# Designing a minibinder for the transcriptional repressor NrdR

The target is the transcriptional repressor NrdR from candidate-phyla bacteria.

Target sequence: MKCPKCSNMDSKVVDSRMIEEGGVIRRRRECERCGHRYTTFERIGNVELVVIKKDGTKEMYDRAKLKKAVMLAFAKRSVQPDVIDALISNLEVKWQSEGSEVLSTKIGEDILASLREIDPVVYVRFASVYQSFNSFEDFKQFIE

Starting binder sequence: SRFSEEELREILGSLLEVREILEEILAEAISDGDFEKVEEVRPILERVERMIAFVREKLRERQ

The two are predicted to dock like this:
């Protein structure tokens, strides 16, 4: 496990316990290089969602892909490091509660709704990257 | 108005940065011969170019 303080890859587990009725293993780790102690959580898999694209094709939901798009929208703008992760995690809970499949357009709409309340410039940047403006006319209406 | 002149300038600057990133992605895709990526990125870049032109026009009108 990569140490969050010094990036050394070697750590030892100093404590483990199962939480959430066995769904998560919480581990206390100590970096073997710098001695920094940190906590990790082990759970089965990433979010298990199928994304249905506009043409009807399906692909597995990819949090890293979505996070890159959102982070691009915040490039060169001040944002607390945890805001992006919290935004995505809150929406993932919502989508998982609604089913095992989610429309790609709904993903875009839900993120845009959250971003609009935070920063309208970030909203425009995300919309342009994630293709949420389906046409130039949608963009014109947003600006006007 | 929904956006001030200053906000429109920030939107324009952001779109220009997105264009630069897309141009780099497109250049890499062309160099790698990744035709699927080229076809994916090119329409997005074209739409961003139109957005840039529109925001510039709105700024010109504000004077």
């Amino acid at each position: 496990m990569k140490c969050p303080k010094c990036s050394n890859m070697d750590s030892k587990v100093v404590d483990s316990r199962m939480i959430e009725e066995g769904g998560v293993i919480r581990r206390r780790r100590e970096c073997e290089r710098c001695g920094h102690r940190y906590t990790t959580f082990e759970r089965i898999g990433n979010v298990e969602l199928v994304v249905i694209k506009k043409d009807g094709t399906k692909e597995m939901y990819d949090r890293a892909k979505l996070k890159k798009a959102v982070m691009l929208a915040f490039a060169k703008r001040s944002v607390q490091p945890d805001v992006i992760d919290a935004l995505i995690s809150n929406l993932e809970v919502k989508w998982q509660s609604e089913g095992s499949e989610v429309l790609s357009t709904k993903i875009g709409e839900d993120i845009l709704a959250s971003l609009r309340e935070i920063d309208p410039v970030v909203y425009v940047r995300f919309a342009s990257v994630y293709q949420s403006f389906n046409s130039f006319e949608d963009f014109k209406q947003f600006i006007e | 108005s929904r956006f001030s002149e200053e906000e429109l300038r920030e939107i324009l600057g952001s779109l220009l940065e997105v264009r630069e990133i897309l141009e780099e992605i497109l250049a890499e895709a062309i160099s790698d011969g990744d035709f699927e990526k080229v076809e994916e990125v090119r329409p997005i870049l074209e739409r961003v170019e139109r957005m840039i032109a529109f925001v510039r026009e709105k700024l010109r009108e504000r004077q």

All structures and binding effects described here are computed predictions, not experimental measurements.

## Variant 1

The starting binder, the first parent, has no reliably modelled position on the target. What follows from the replacements F3D in its opening loop, L8Q in helix 1 and I44L in helix 2?

Result: The variant ranks lower and also lacks a reliable position, so no contacts explain the drop. The parent stays.

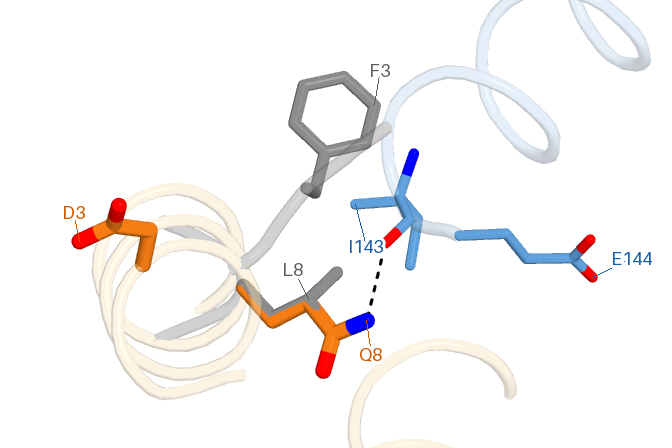
F3D and L8Q near target I143 and E144, with the old binder laid onto the new pose; close-ups show old side chains in gray, new ones in orange and target residues in blue. Dashes in these pictures mark polar contacts in a single prediction; the text goes by what most predictions agree on, which may be fewer bonds.

## Variant 2

I11 and S14, in binder helix 1, have no dependable contacts either. How does I11F with S14A compare?

Result: It ranks higher and becomes the parent. The binder now docks, with F11 against target P120, V121, V124, F142 and I143, and A14 against target R125. An aromatic ring plausibly fills this hydrophobic patch well, while alanine favors a helix; either could contribute.

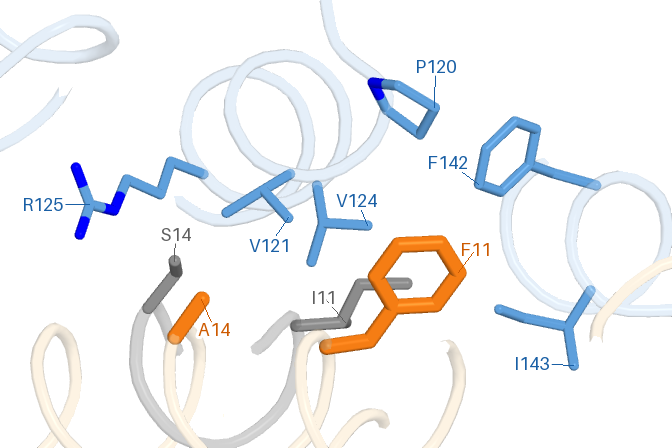
I11F and S14A with target P120, V121, V124, R125, F142 and I143.

## Variant 3

Binder R2 rests on target F142 and hydrogen-bonds to its backbone, close to the like-charged target R116. V55, in helix 2, touches target F139. What do R2K and V55A do?

Result: The pair is predicted to be strongly deleterious, and the docking becomes uncertain. Lysine may not reproduce arginine's hydrogen bonding, or alanine may be too short to reach F139.

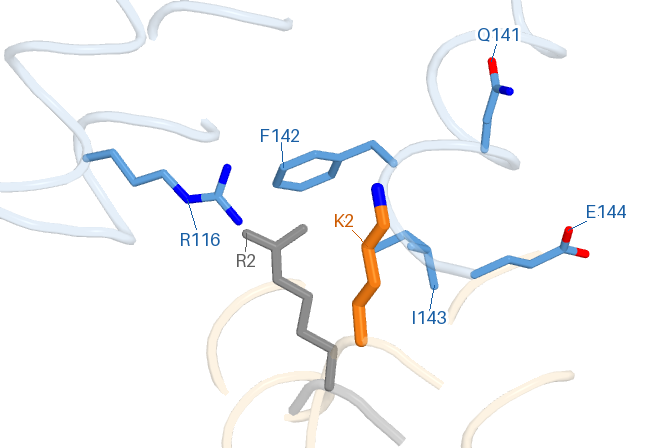
R2K with target R116, F142 and I143.

## Variant 4

In binder helix 2, F54 lies against target F136, F139, K140, I143 and E144, while E40 and L59 make no lasting target contact. How do E40R, F54Y and L59I fare?

Result: The variant ranks lower and cannot be placed with confidence. Only position 54 was in contact, but changes elsewhere can disturb the binder's own helices, so the cause is unresolved.

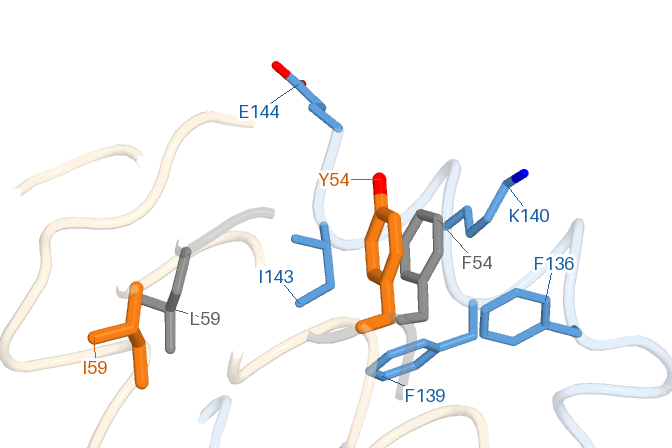
F54Y and L59I with target F136, F139, K140, I143 and E144.

## Variant 5

Binder L15 touches target V124, and M51 sits against target S128, F136 and F139. What is the effect of L15F and M51Q?

Result: Predicted binding is much worse, with no dependable docking. A ring at 15 may crowd V124, and glutamine's polar amide may be a poor partner for the target's phenylalanines.

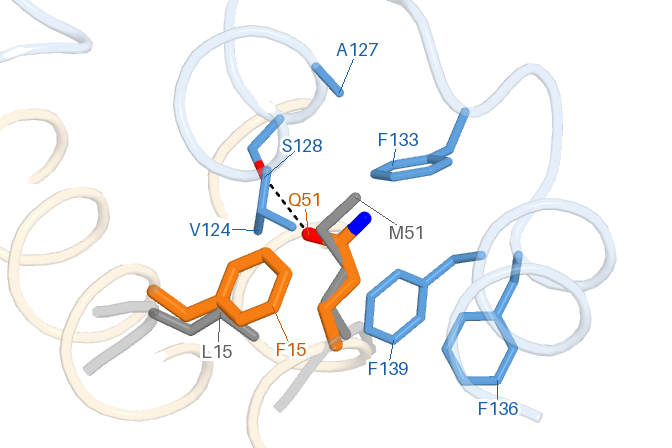
M51Q and L15F with target V124, S128, F136 and F139.

## Variant 6

Binder R2 contacts target F142, A14 meets R125, and M51 and F54 share target F136 and F139. What happens with R2Y, A14P, M51S and F54G?

Result: This variant ranks far lower, and its placement is unreliable. Proline and glycine tend to destabilize helices, and the small residues at 51 and 54 remove much nonpolar surface. Any of these could contribute, as could losing R2.

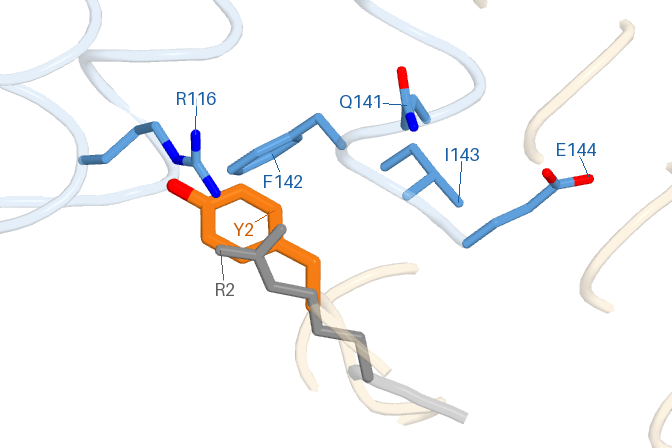
R2Y with target R116, F142 and I143, the variant laid onto the earlier design's pose.

## Variant 7

Binder E10 touches target V121, R47 hydrogen-bonds to the backbone of target S128, and R50 and M51 both reach target F136. Where do E10L, R47Y, R50Y and M51L leave the design?

Result: It is predicted to bind much worse, and no clear binding mode remains. Three charged residues give way to more hydrophobic ones, so adding nonpolar surface seems insufficient in itself. The individual effects cannot be separated.

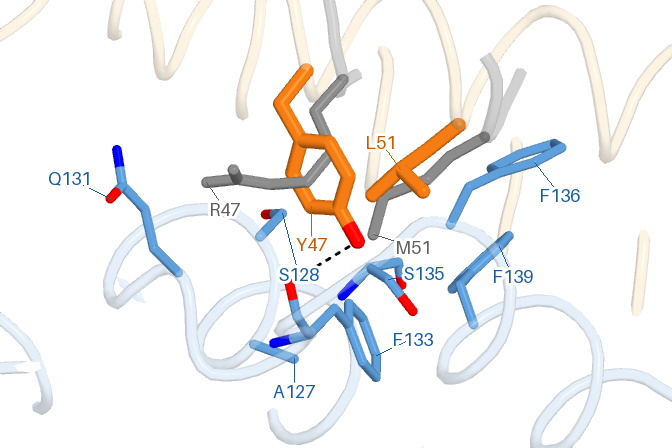
R47Y and M51L with target A127, S128, F136 and F139.

## Variant 8

Binder F3 leans on target F142 and I143, R47 bonds to the target backbone at S128, and E57 has no regular target partner. What comes of F3Y, R47H and E57Q?

Result: The set is predicted to be beneficial and is carried forward. H47 hydrogen-bonds to the backbone of target A127 and N134 and nestles against S128, Q131 and F136, although binder M51 loses F136. Y3 touches target P120 and F142; Q57 stays off the interface. Histidine's compact polar ring may fit this site well, but it is not tested alone.

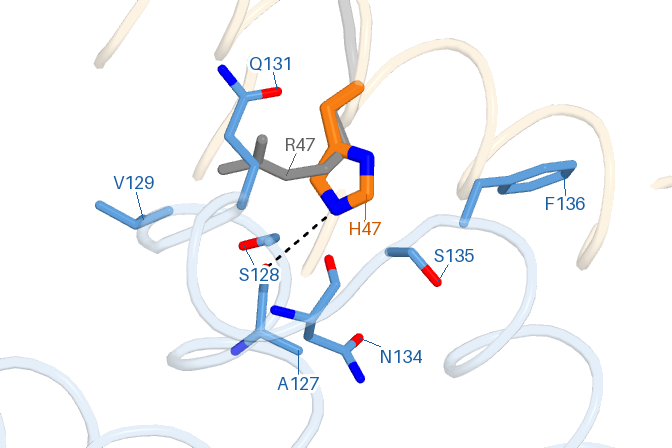
R47H with target A127, S128, Q131, N134 and F136.

## Variant 9

Binder A14 grazes target V121 and R125, H47 bonds to the target backbone, and M51 contacts target A127, S128 and F139. How do A14M, H47Q and M51F rank?

Result: They rank far lower, leaving the docking in doubt. Bulkier residues at 14 and 51 may hold the helices off the target, and glutamine may not replace the histidine ring's packing.

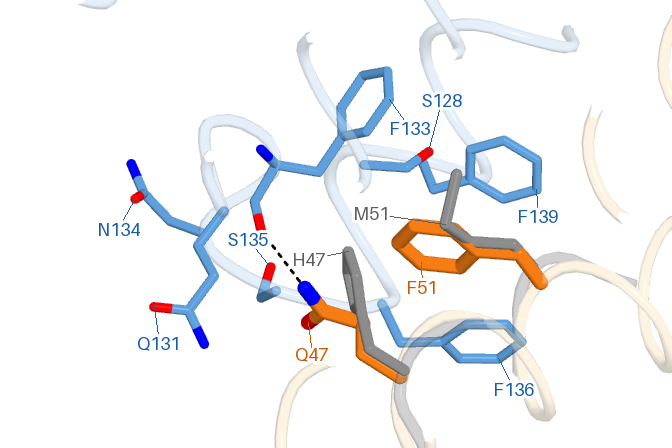
M51F and H47Q with target S128, Q131, F136 and F139.

## Variant 10

Binder V48 rests against target S128, whereas L22 in helix 1 and E36 in helix 2 have no persistent target contact. What do L22A, E36R and V48T bring?

Result: The variant ranks higher and is the new parent. T48 only brushes S128, and A22 and R36 stay off the interface. These contacts do not explain the gain.

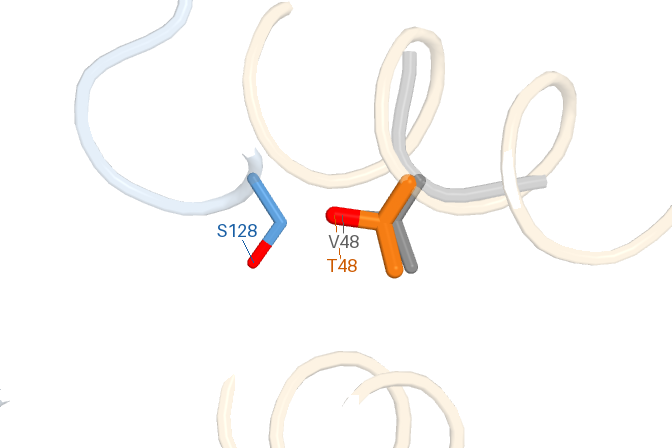
V48T with target S128.

## Variant 11

Binder Y3 covers target P120, F142 and I143, and M51 meets target A127, S128 and F139. What is predicted for Y3K and M51L?

Result: The variant is predicted to bind worse. K3 hydrogen-bonds to the backbone of target F142 but loses P120, and L51 trades target A127 for F136. Elsewhere, binder T48 gains a backbone hydrogen bond to target S128, K58 meets I143, and R2 leaves R116. Losing the ring at 3 or the flexible methionine may outweigh these apparent gains.

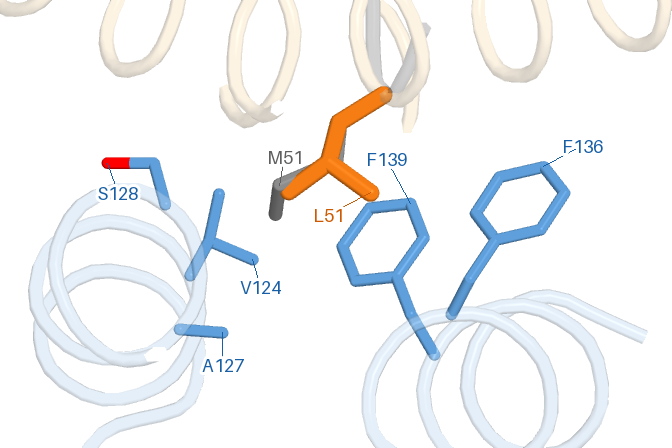
M51L with target A127, S128, F136 and F139.

## Variant 12

Binder E17 forms salt bridges with target K76 and R125, V18 touches target V129, F54 lies along the target surface from F136 to E144, and L59 is off the interface. How do E17D, V18T, F54Y and L59I compare?

Result: The combination is predicted to be neutral, and the parent stays. D17 keeps the salt bridges, T18 hydrogen-bonds to target S128, and I59 remains out of contact. Y54 retains the hydrophobic contacts, but both it and binder K58 lose target E144. Gains and losses may cancel.

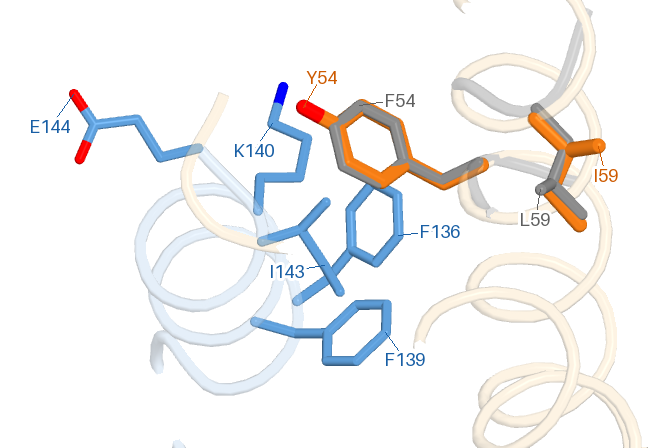
F54Y and L59I with target F136, F139, K140, I143 and E144.

## Variant 13

In the same parent, binder E17 pairs with target K76 and R125, V18 meets V129, F54 reaches from F136 to E144, and E46 has no stable target contact. What about E17D, V18S, E46N and F54Y?

Result: This variant ranks higher and becomes the parent. D17 keeps the salt bridges, S18 hydrogen-bonds to target S128, and Y54 hydrogen-bonds to target E144 while keeping its hydrophobic contacts. Binder T48 also bonds to the S128 backbone, K58 loses its packing with E144, and N46 stays off the interface.

The added hydrogen bonds may help. However, E17D and F54Y also appear in the neutral variant 12, and F54Y in the lower-ranked variant 4, so any benefit probably depends on the accompanying replacements.

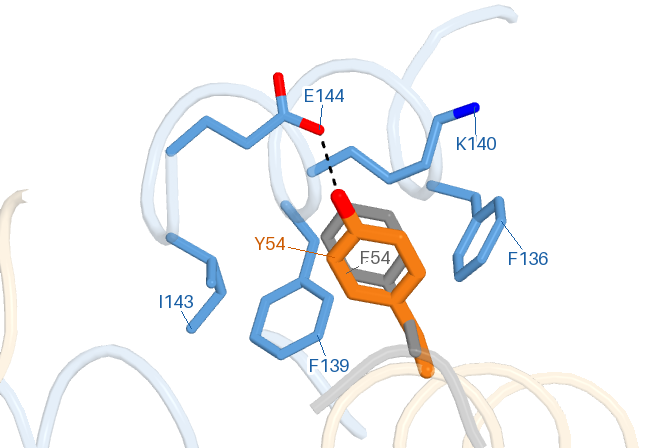
F54Y with target F136, F139, K140, I143 and E144.

## Variant 14

Binder Y3 contacts target P120, F142 and I143, and D17 pairs with K76 and R125. Y54 hydrogen-bonds to target E144, while K58 skims I143 and E144. What follows from Y3F, D17E, Y54W and K58Y?

Result: The set is predicted to be deleterious. F3 and E17 keep the same partners, and Y58 rests on target I143. W54 covers the same surface as tyrosine but loses the hydrogen bond to E144, one possible reason for the decline.

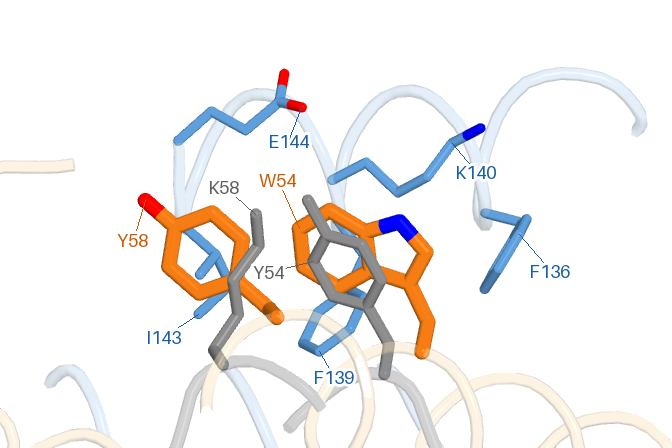
Y54W and K58Y with target F136, F139, K140, I143 and E144.

## Variant 15

Binder E5 and R9, in helix 1, make no consistent target contact, and P43, in helix 2, lightly touches target Q131. What do E5I, R9E and P43S do?

Result: The ranking is essentially unchanged, and the parent is kept. S43 hydrogen-bonds to Q131, binder T48 loses its packing against target S128, and positions 5 and 9 remain out of contact. A hydrogen bond at the rim may be worth little when water can satisfy the same groups.

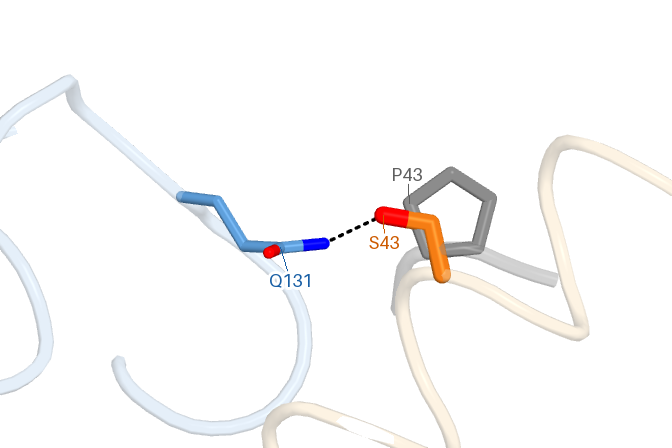
P43S with target Q131.

## Variant 16

Binder R2 lies near target R116, S18 bonds to S128, I44 touches V129, and M51 contacts A127, S128 and F139. How do R2H, S18V, I44R and M51D fare?

Result: They rank far lower. D51 keeps only target F139, and binder H47 loses its bond to A127 and its packing against S128 and S135. V18 touches target S128 and V129 without a hydrogen bond, and H2 grazes E144. New hydrogen bonds from R44 to the V129 backbone and T48 to S128 do not compensate. A carboxylate against a phenylalanine ring is a likely liability, though it is not isolated.

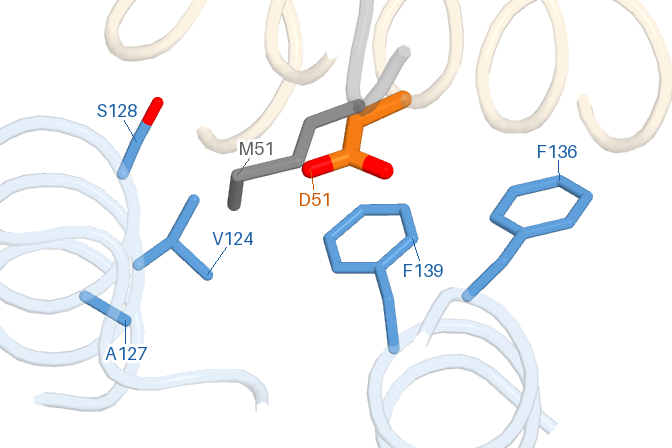
M51D with target A127, S128, F136 and F139.

## Variant 17

Binder E10 forms a salt bridge with target R77 and touches V121, F11 fills the patch of target P120, V121, V124, F142 and I143, and D17 pairs with K76 and R125. What is the effect of E10S, F11M and D17E?

Result: The variant is predicted to bind much worse. S10 loses target R77, M11 loses P120 and V121, and E17 loses K76. Binder S1 gains a hydrogen bond to the backbone of target I143, while H47 loses S135. Helix 1 probably suffers from giving up both charge pairing and hydrophobic coverage.

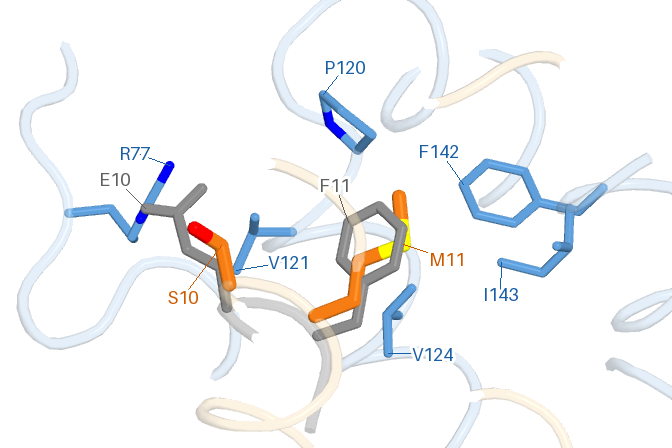
F11M and E10S with target R77, P120, V121, V124, F142 and I143.

## Variant 18

Binder F11 occupies the hydrophobic patch around target V124, and D17 pairs with target K76 and R125. What happens with F11P and D17E?

Result: The pair is predicted to be strongly deleterious, with no trustworthy docking. Variants 14 and 17 still dock with D17E, so suspicion falls on proline, which removes the aromatic ring and interrupts helical hydrogen bonding.

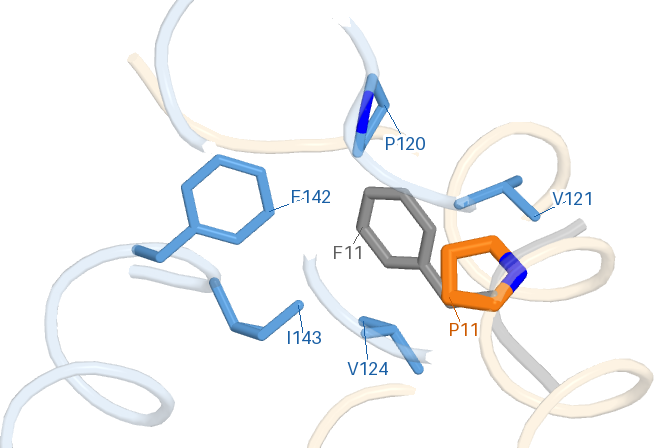
F11P with target P120, V121, V124, F142 and I143.

## Variant 19

Binder F11 sits between target P120, V121, V124, F142 and I143, and R50 lies against target F136. How do F11W and R50Q compare?

Result: The variant ranks far lower and has no well-defined placement. Tryptophan may be too large for the patch, or glutamine may cover F136 less well than arginine does.

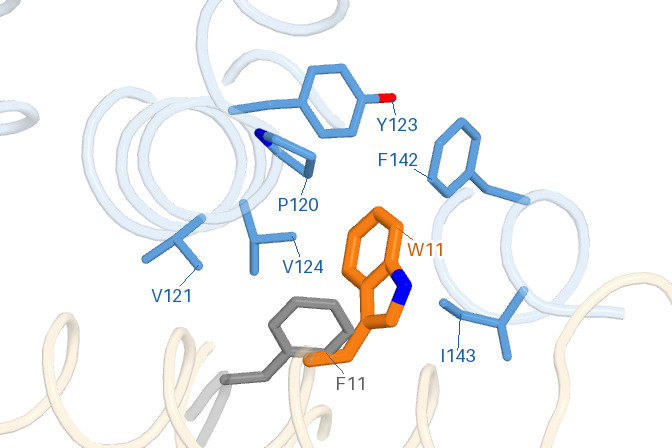
F11W with target P120, V121, Y123, V124, F142 and I143.

## The best design

Variant 13 is the best overall, combining its own replacements with those of variants 2, 8 and 10. It ranks far higher than the starting binder, and its interface is predicted with confidence.

Final binder sequence: SRYSEEELREFLGALLDSREIAEEILAEAISDGDFRKVEEVRPILNHTERMIAYVRQKLRERQ

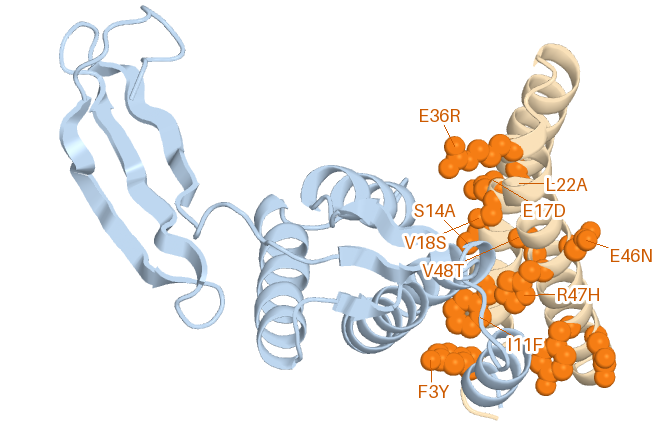
The whole final complex, with the target in pale blue, the binder in pale orange and side chains that differ from the start as orange spheres.

## What this target wants from a binder

The predictions favor hydrophobic coverage of two adjoining target patches. Binder F11 fills the one formed by P120, V121, V124, F142 and I143, flanked by an aromatic residue at 3 and leucines at 8 and 15. Binder M51, Y54 and V55 gather around target F139, with Y54 and R50 covering F136. Phenylalanine at 11 and methionine at 51 appear to fit best, since every variant that replaces either ranks lower.

Around these patches, the predictions favor matched polar groups. Acidic binder residues at 10 and 17 face target R77, K76 and R125. Small hydroxyl side chains at 18 and 48 bond to target S128, histidine at 47 bonds to the target backbone around A127, and the tyrosine hydroxyl at 54 reaches target E144.

The predictions argue against proline or glycine at contacting helical positions, polar or charged residues at 51, tryptophan at 11 or 54, and extra bulk at 14 or 15. Variants that replace binder R2 also rank lower, despite its closeness to target R116. Because every variant changes several residues, these preferences are inferences from combinations.